Binder substitutions against a MerR family regulator

The target is a MerR family transcriptional regulator from Thomasclavelia ramosa.

Target sequence: MGYTIREVSEILKIPVSTIRYYENLGLLPVIQRIEGKRVFTNENITDLKRIKKLKDMGMTLKDIKNFNQLYSKGKLSFEQKIMILDQQHTVIIEQIEELQHTLEIIETERLKYSNIINKNHTAIICS

Starting binder: NEKKRIKTKKLIKKLVKLEWKLINLMDSPDSGSPKTKKKIKKVIKKMLKVIKELSKSPSKAAKHAVKAGLRMIKFALNN

Folding the sequences together gives this model.
Amino acid sequence: MGYTIREVSEILKIPVSTIRYYENLGLLPVIQRIEGKRVFTNENITDLKRIKKLKDMGMTLKDIKNFNQLYSKGKLSFEQKIMILDQQHTVIIEQIEELQHTLEIIETERLKYSNIINKNHTAIICS
Amino acid sequence: NEKKRIKTKKLIKKLVKLEWKLINLMDSPDSGSPKTKKKIKKVIKKMLKVIKELSKSPSKAAKHAVKAGLRMIKFALNN
């Protein structure tokens, strides 16, 4: 039993264009075509669910491709899956630190303008 | 300082790249061959150099990267 790309898009809440993009990047195994139409199997749906999950965790498409190639060959032990998640955990911590740094810059700039406003008010009163 | 923050970010990126290289070598069809084992040891040596530099960083990301990288090296040496 097979699914059309529109049915898969509705089931997974993934836009049709995104599913085509993943196929073109080679993230999916070969999608069967019957009389020129894509036919998605239950296995293809499971693959797409995994891709979406990894993408939602912030993994790059390059790293998702590497993961899927190893996963589909049954090569990834549970220990290796945990190690890949630890890697992604590090990446996310670094991103949080970058955003915190950016927030500090914004706060410093805001204070600079606030001080200019207060200085102008003081200058008016003292003049 | 900004130079140290940029250095730490670059070192984390380098370690992540080496970790993927290590995983792919360990899961290759010829992972047991002397040639592949030599490549694995070479990657581990590079990882340890990066980890040593990252250990000097106070950042939370660097500390987590060191811990995770050492765990991966330990796994590779035991398998």

All structures and binding outcomes here are computed predictions, not laboratory measurements.

1. R5N/E19Y/A68G ranks far lower than the starting design. Originally, binder R5 forms a salt bridge with target E98 and hydrogen-bonds to target H101, binder E19 hydrogen-bonds to target Q87, and binder A68 grazes target D86. The mutant has no reliable docked structure, and the blame cannot be divided among the substitutions.

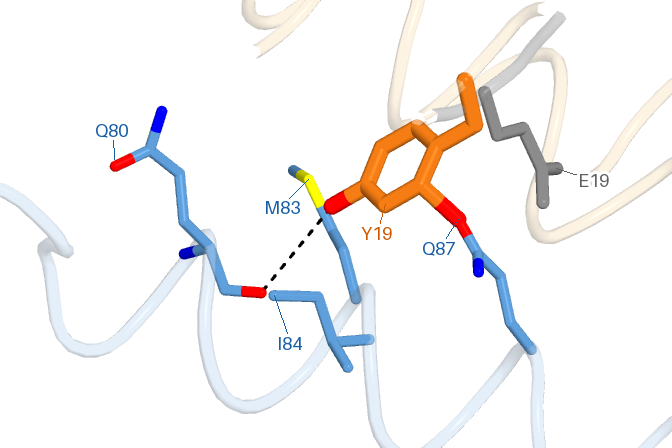
Binder E19Y near target Q80, M83, I84 and Q87, with the old side chain gray, the new one orange and target residues blue. Here and below, any dashes link polar atoms that lie close in one sampled model; the description keeps to bonds found in a majority of the models.

2. K9R/N24T/A61H is a much poorer predicted binder than the start. Binder K9 and A61 originally rest against target E94, with A61 also against target I93, while binder N24 brushes target L70. Histidine may be too bulky for the alanine's place, but the mutant cannot be positioned well enough to check.

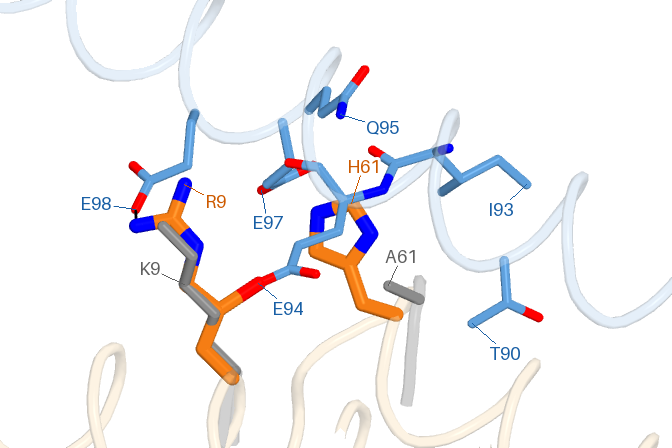
Binder A61H and K9R beside target I93, E94, E97 and E98.

3. I23F/A61R/F75D is predicted to impair binding severely, so the start remains the running best. Binder I23 had contacted target I84, and binder F75 had lain across target E79, Q80 and M83. No trustworthy complex emerges. Aspartate near the target's acidic E79 could be repelled, and the larger side chains at binder 23 and 61 could crowd the interface.

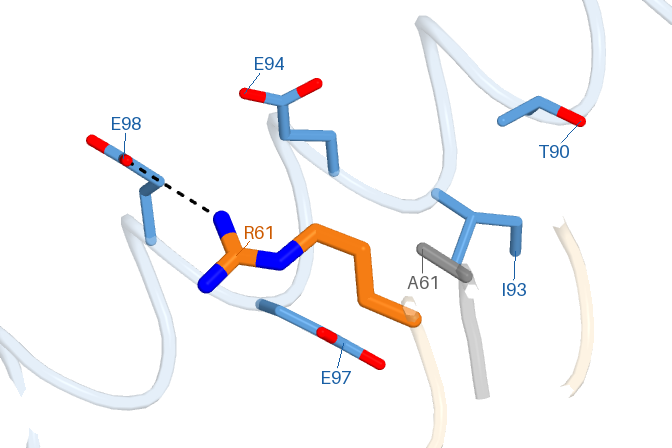
Binder A61R with target T90, I93, E94, E97 and E98.

4. R5Y ranks about level with the start and is not kept. On binder helix 1, tyrosine gives up arginine's salt bridge to target E98 and its contact with target H101, but hydrogen-bonds to target E94 and E98. Binder K9 takes over the salt bridge, which may explain the even trade.

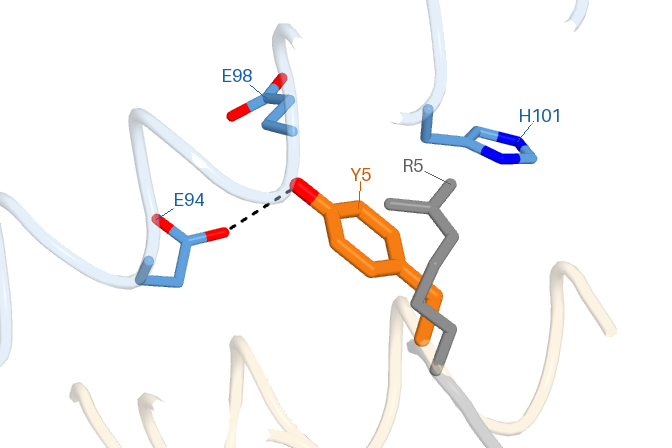
Binder R5Y with target E94, E98 and H101.

5. F75Y ranks far higher and becomes the running best. The ring on binder helix 3 still lies against target E79, Q80 and M83, and the residue now hydrogen-bonds to S77 in a target loop. Tyrosine's hydroxyl apparently adds a polar anchor without sacrificing packing. Elsewhere, new hydrogen bonds link binder N24 to target N66 and binder D27 to the backbone of target L76.

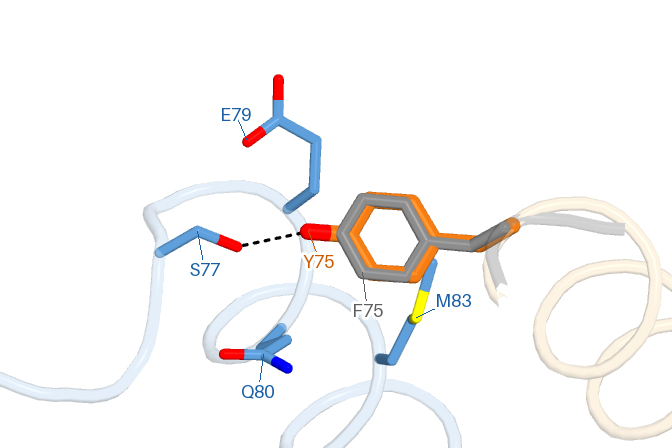
Binder F75Y with target S77, E79, Q80 and M83.

6. R5L/E19L/R71F is predicted to be very harmful and is dropped. Hydrophobic side chains cannot reproduce the salt bridges from binder R5 and R71 to target E98 and D86, or binder E19's hydrogen bond to target Q87. Losing these together is a plausible cause, though the mutant's placement is too uncertain to show new contacts.

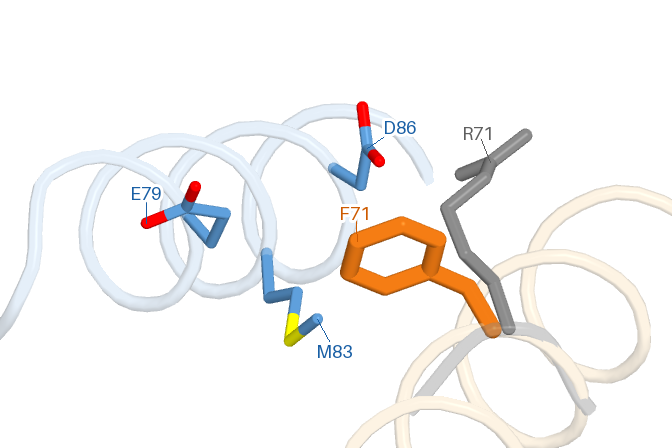
Binder R71F, laid onto the earlier design's pose, near target E79, M83 and D86.

7. K9R/A61Q/Y75Q ranks far worse than the running best, with no dependable binding geometry. Glutamine at binder 75 lacks the ring that covered target E79, Q80 and M83, and at binder 61 it adds bulk beside target I93 and E94. Either could hurt, as could K9R.

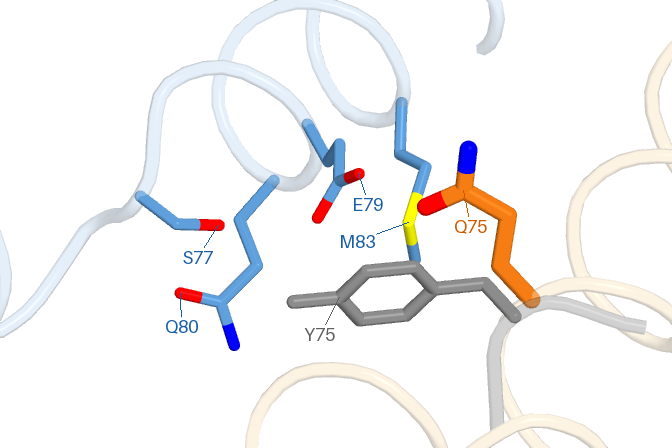
Binder Y75Q among target S77, E79, Q80 and M83.

8. E19D is a poorer predicted binder and is rejected. The shorter acid on helix 1 still hydrogen-bonds to target Q87. However, binder W20 stops packing against that glutamine and binder D27 loses its bond to target L76, although binder I12 gains contact with target T90 and binder D27 a backbone hydrogen bond with target K75. Holding the glutamine with a shorter side chain may shift the helix unfavorably.

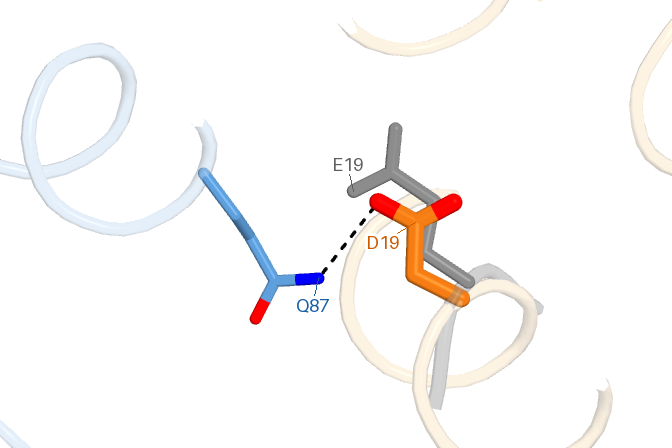
Binder E19D next to target Q87.

9. K17R leaves the ranking essentially unchanged and is not adopted. Neither residue at this helix 1 position makes lasting contact with the target, and the charge is preserved, so there is probably little for the interface to sense.

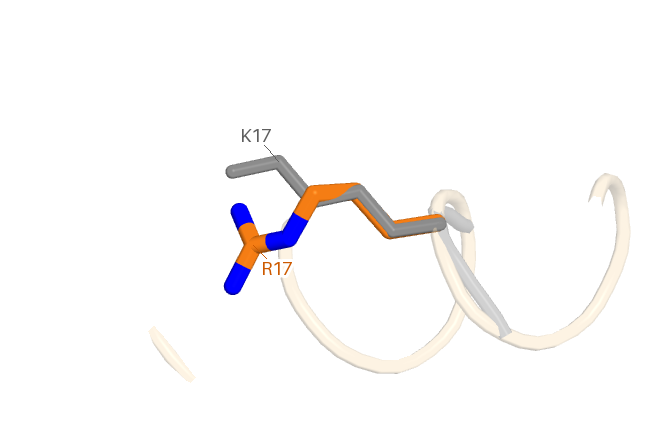
Binder K17R, with no target residue close enough to draw.

10. I23L/D27N/A68S is predicted to improve binding and joins F75Y in the running best. Binder L23 keeps the contact with target I84 and also reaches target Q80. Binder N27 still meets target K75 and hydrogen-bonds to target Q80, while binder S68 only skims target D86 and T90. The hydrogen bonds to target L76 and N66 disappear, so they seem dispensable. Better packing by leucine may contribute, but no substitution is tested alone.

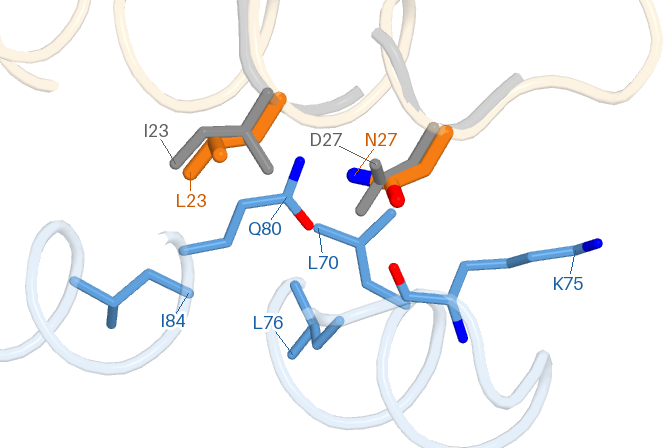
Binder D27N and I23L with target L70, K75, L76, Q80 and I84.

11. K17R, made on the updated running best, is predicted to be harmless but no help, and is left out. Lysine and arginine again both lack a steady partner on the target.

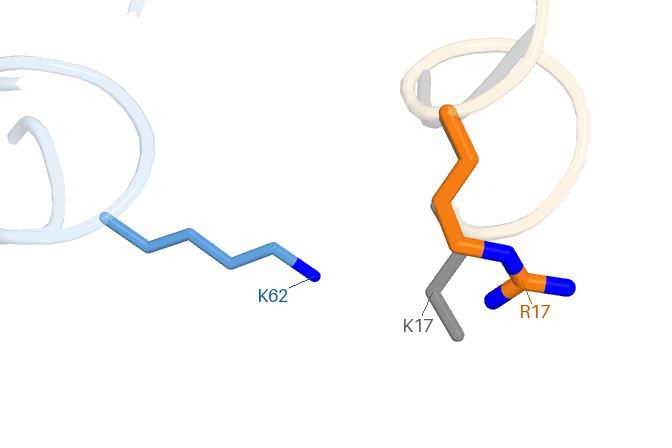
Binder K17R with target K62.

12. R5D/R71K/Y75N ranks much lower than the running best. Binder D5 loses hold of target E98 and H101, and binder K71 grazes target D86 without arginine's salt bridge. Binder N75 retains only target M83 from tyrosine's partners. Binder I12 also leaves target E94, and a new salt bridge from binder K9 to target E98 evidently cannot offset losses on both helices.

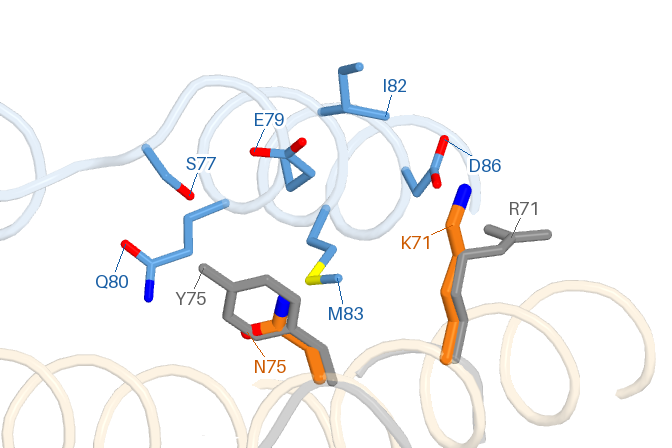
Binder Y75N and R71K near target S77, E79, Q80, M83 and D86.

13. A61Q/R71Y/Y75L is predicted to impair binding greatly and is discarded. These helix 3 substitutions enlarge the residue beside target I93, remove the charge paired with target D86, and take away the tyrosine bonded to target S77. Any might matter, and there is no credible docked model to help separate them.

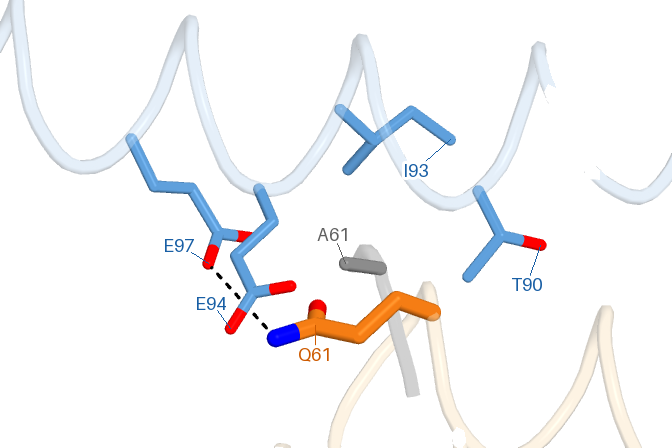
Binder A61Q beside target T90, I93, E94 and E97.

14. I12L/E19G/G32K ranks about the same as the running best and is not carried forward. Binder L12 touches target E94 but no longer T90, and binder loop position 32 still makes no steady contact. Binder G19 hardly reaches target Q87, which also loses its contacts with binder W20. The contacts do not explain why this is tolerated when E19D is not, but they suggest that bonding to target Q87 is not essential.

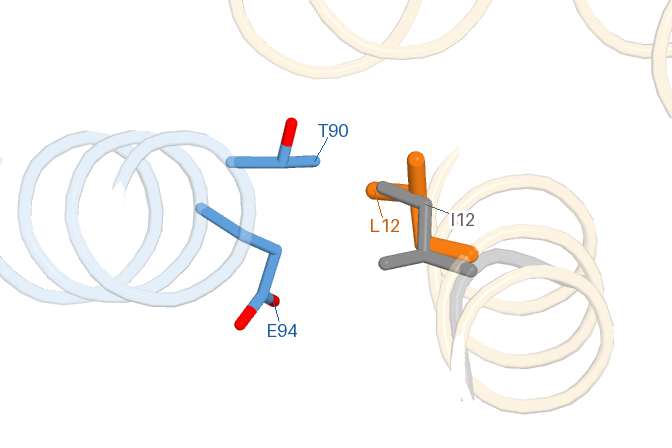
Binder I12L with target T90 and E94.

15. K60E/A65G/N78S is a better predicted binder and becomes the running best. Binder E60 loses lysine's packing against target I93 but keeps the backbone hydrogen bond with target E97, which gains another hydrogen bond from binder loop residue S59. Binder G65, like alanine before it, just brushes target T90, and binder position 78 has no steady contact either way. The start of helix 3 may settle more favorably, though no single substitution can be credited.

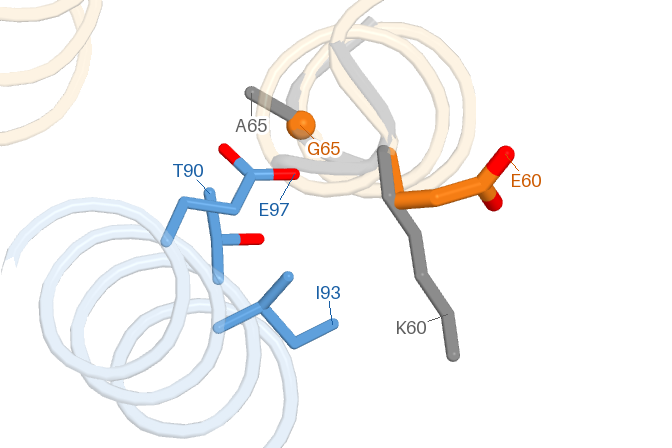
Binder K60E and A65G with target T90, I93 and E97.

16. I6R/V16I/M72A ranks worse and is not kept. Binder position 6 remains without a steady partner, binder I16 still meets target Q87, and binder A72 still meets target M83. Binder E19, L23 and S68 even gain packing, so the contacts do not explain the decline. Alanine may simply cover target M83 less fully than methionine does.

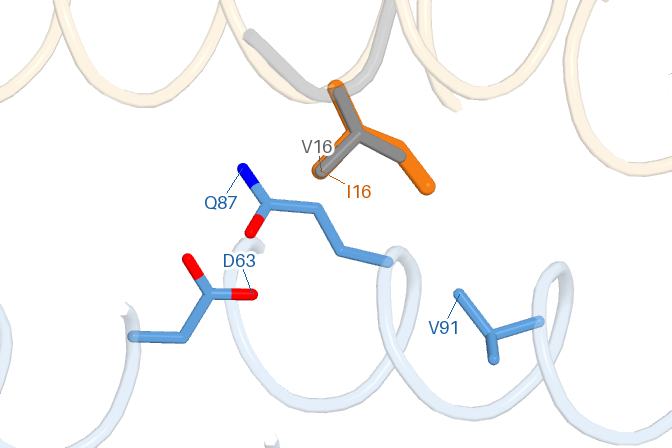
Binder V16I near target D63, Q87 and V91.

The overall best is mutant 15, which carries I23L/D27N/K60E/A65G/A68S/F75Y/N78S. It ranks far higher than the start, and its interface is predicted with confidence.

Final binder: NEKKRIKTKKLIKKLVKLEWKLLNLMNSPDSGSPKTKKKIKKVIKKMLKVIKELSKSPSEAAKHGVKSGLRMIKYALSN

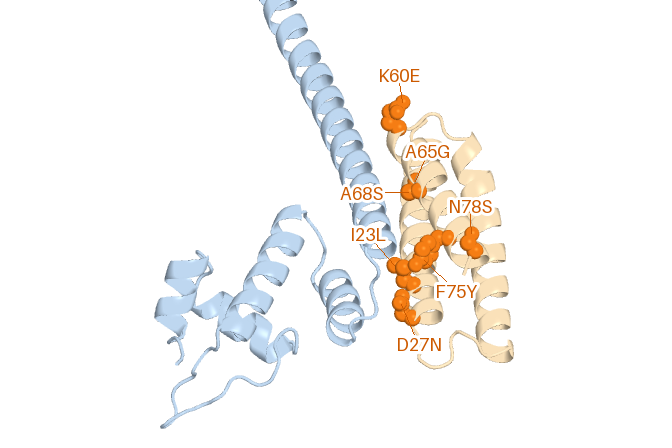
The whole final complex, with the target pale blue, the binder pale orange and side chains that differ from the start as orange spheres.

The predictions most clearly favor tyrosine at binder 75, with its ring against target E79, Q80 and M83 and a hydrogen bond to target S77. Along the same helix, the best design keeps a hydrophobic M72 against target M83, a positive R71 paired with target D86, and a small A61 beside target I93 and E94, though these are varied only in combinations. Binder S59 and backbone hydrogen bonds at 60 and 61 engage target E97.

On helix 1, the favored arrangement has an aliphatic L23 against target Q80 and I84, a polar N27 bonded to target Q80, and arginine or tyrosine at binder 5 facing target E98. Binder W20, around target D63, F67 and I84, and binder H64, around target H89 and T90, combine ring packing with hydrogen bonds and look central, but neither is ever substituted.

The predictions argue against aspartate at binder 19. On the weaker evidence of combined substitutions, they also disfavor bulk at binder 61, a nonaromatic residue at 75, alanine at 72, and removal of the arginine that faces target D86.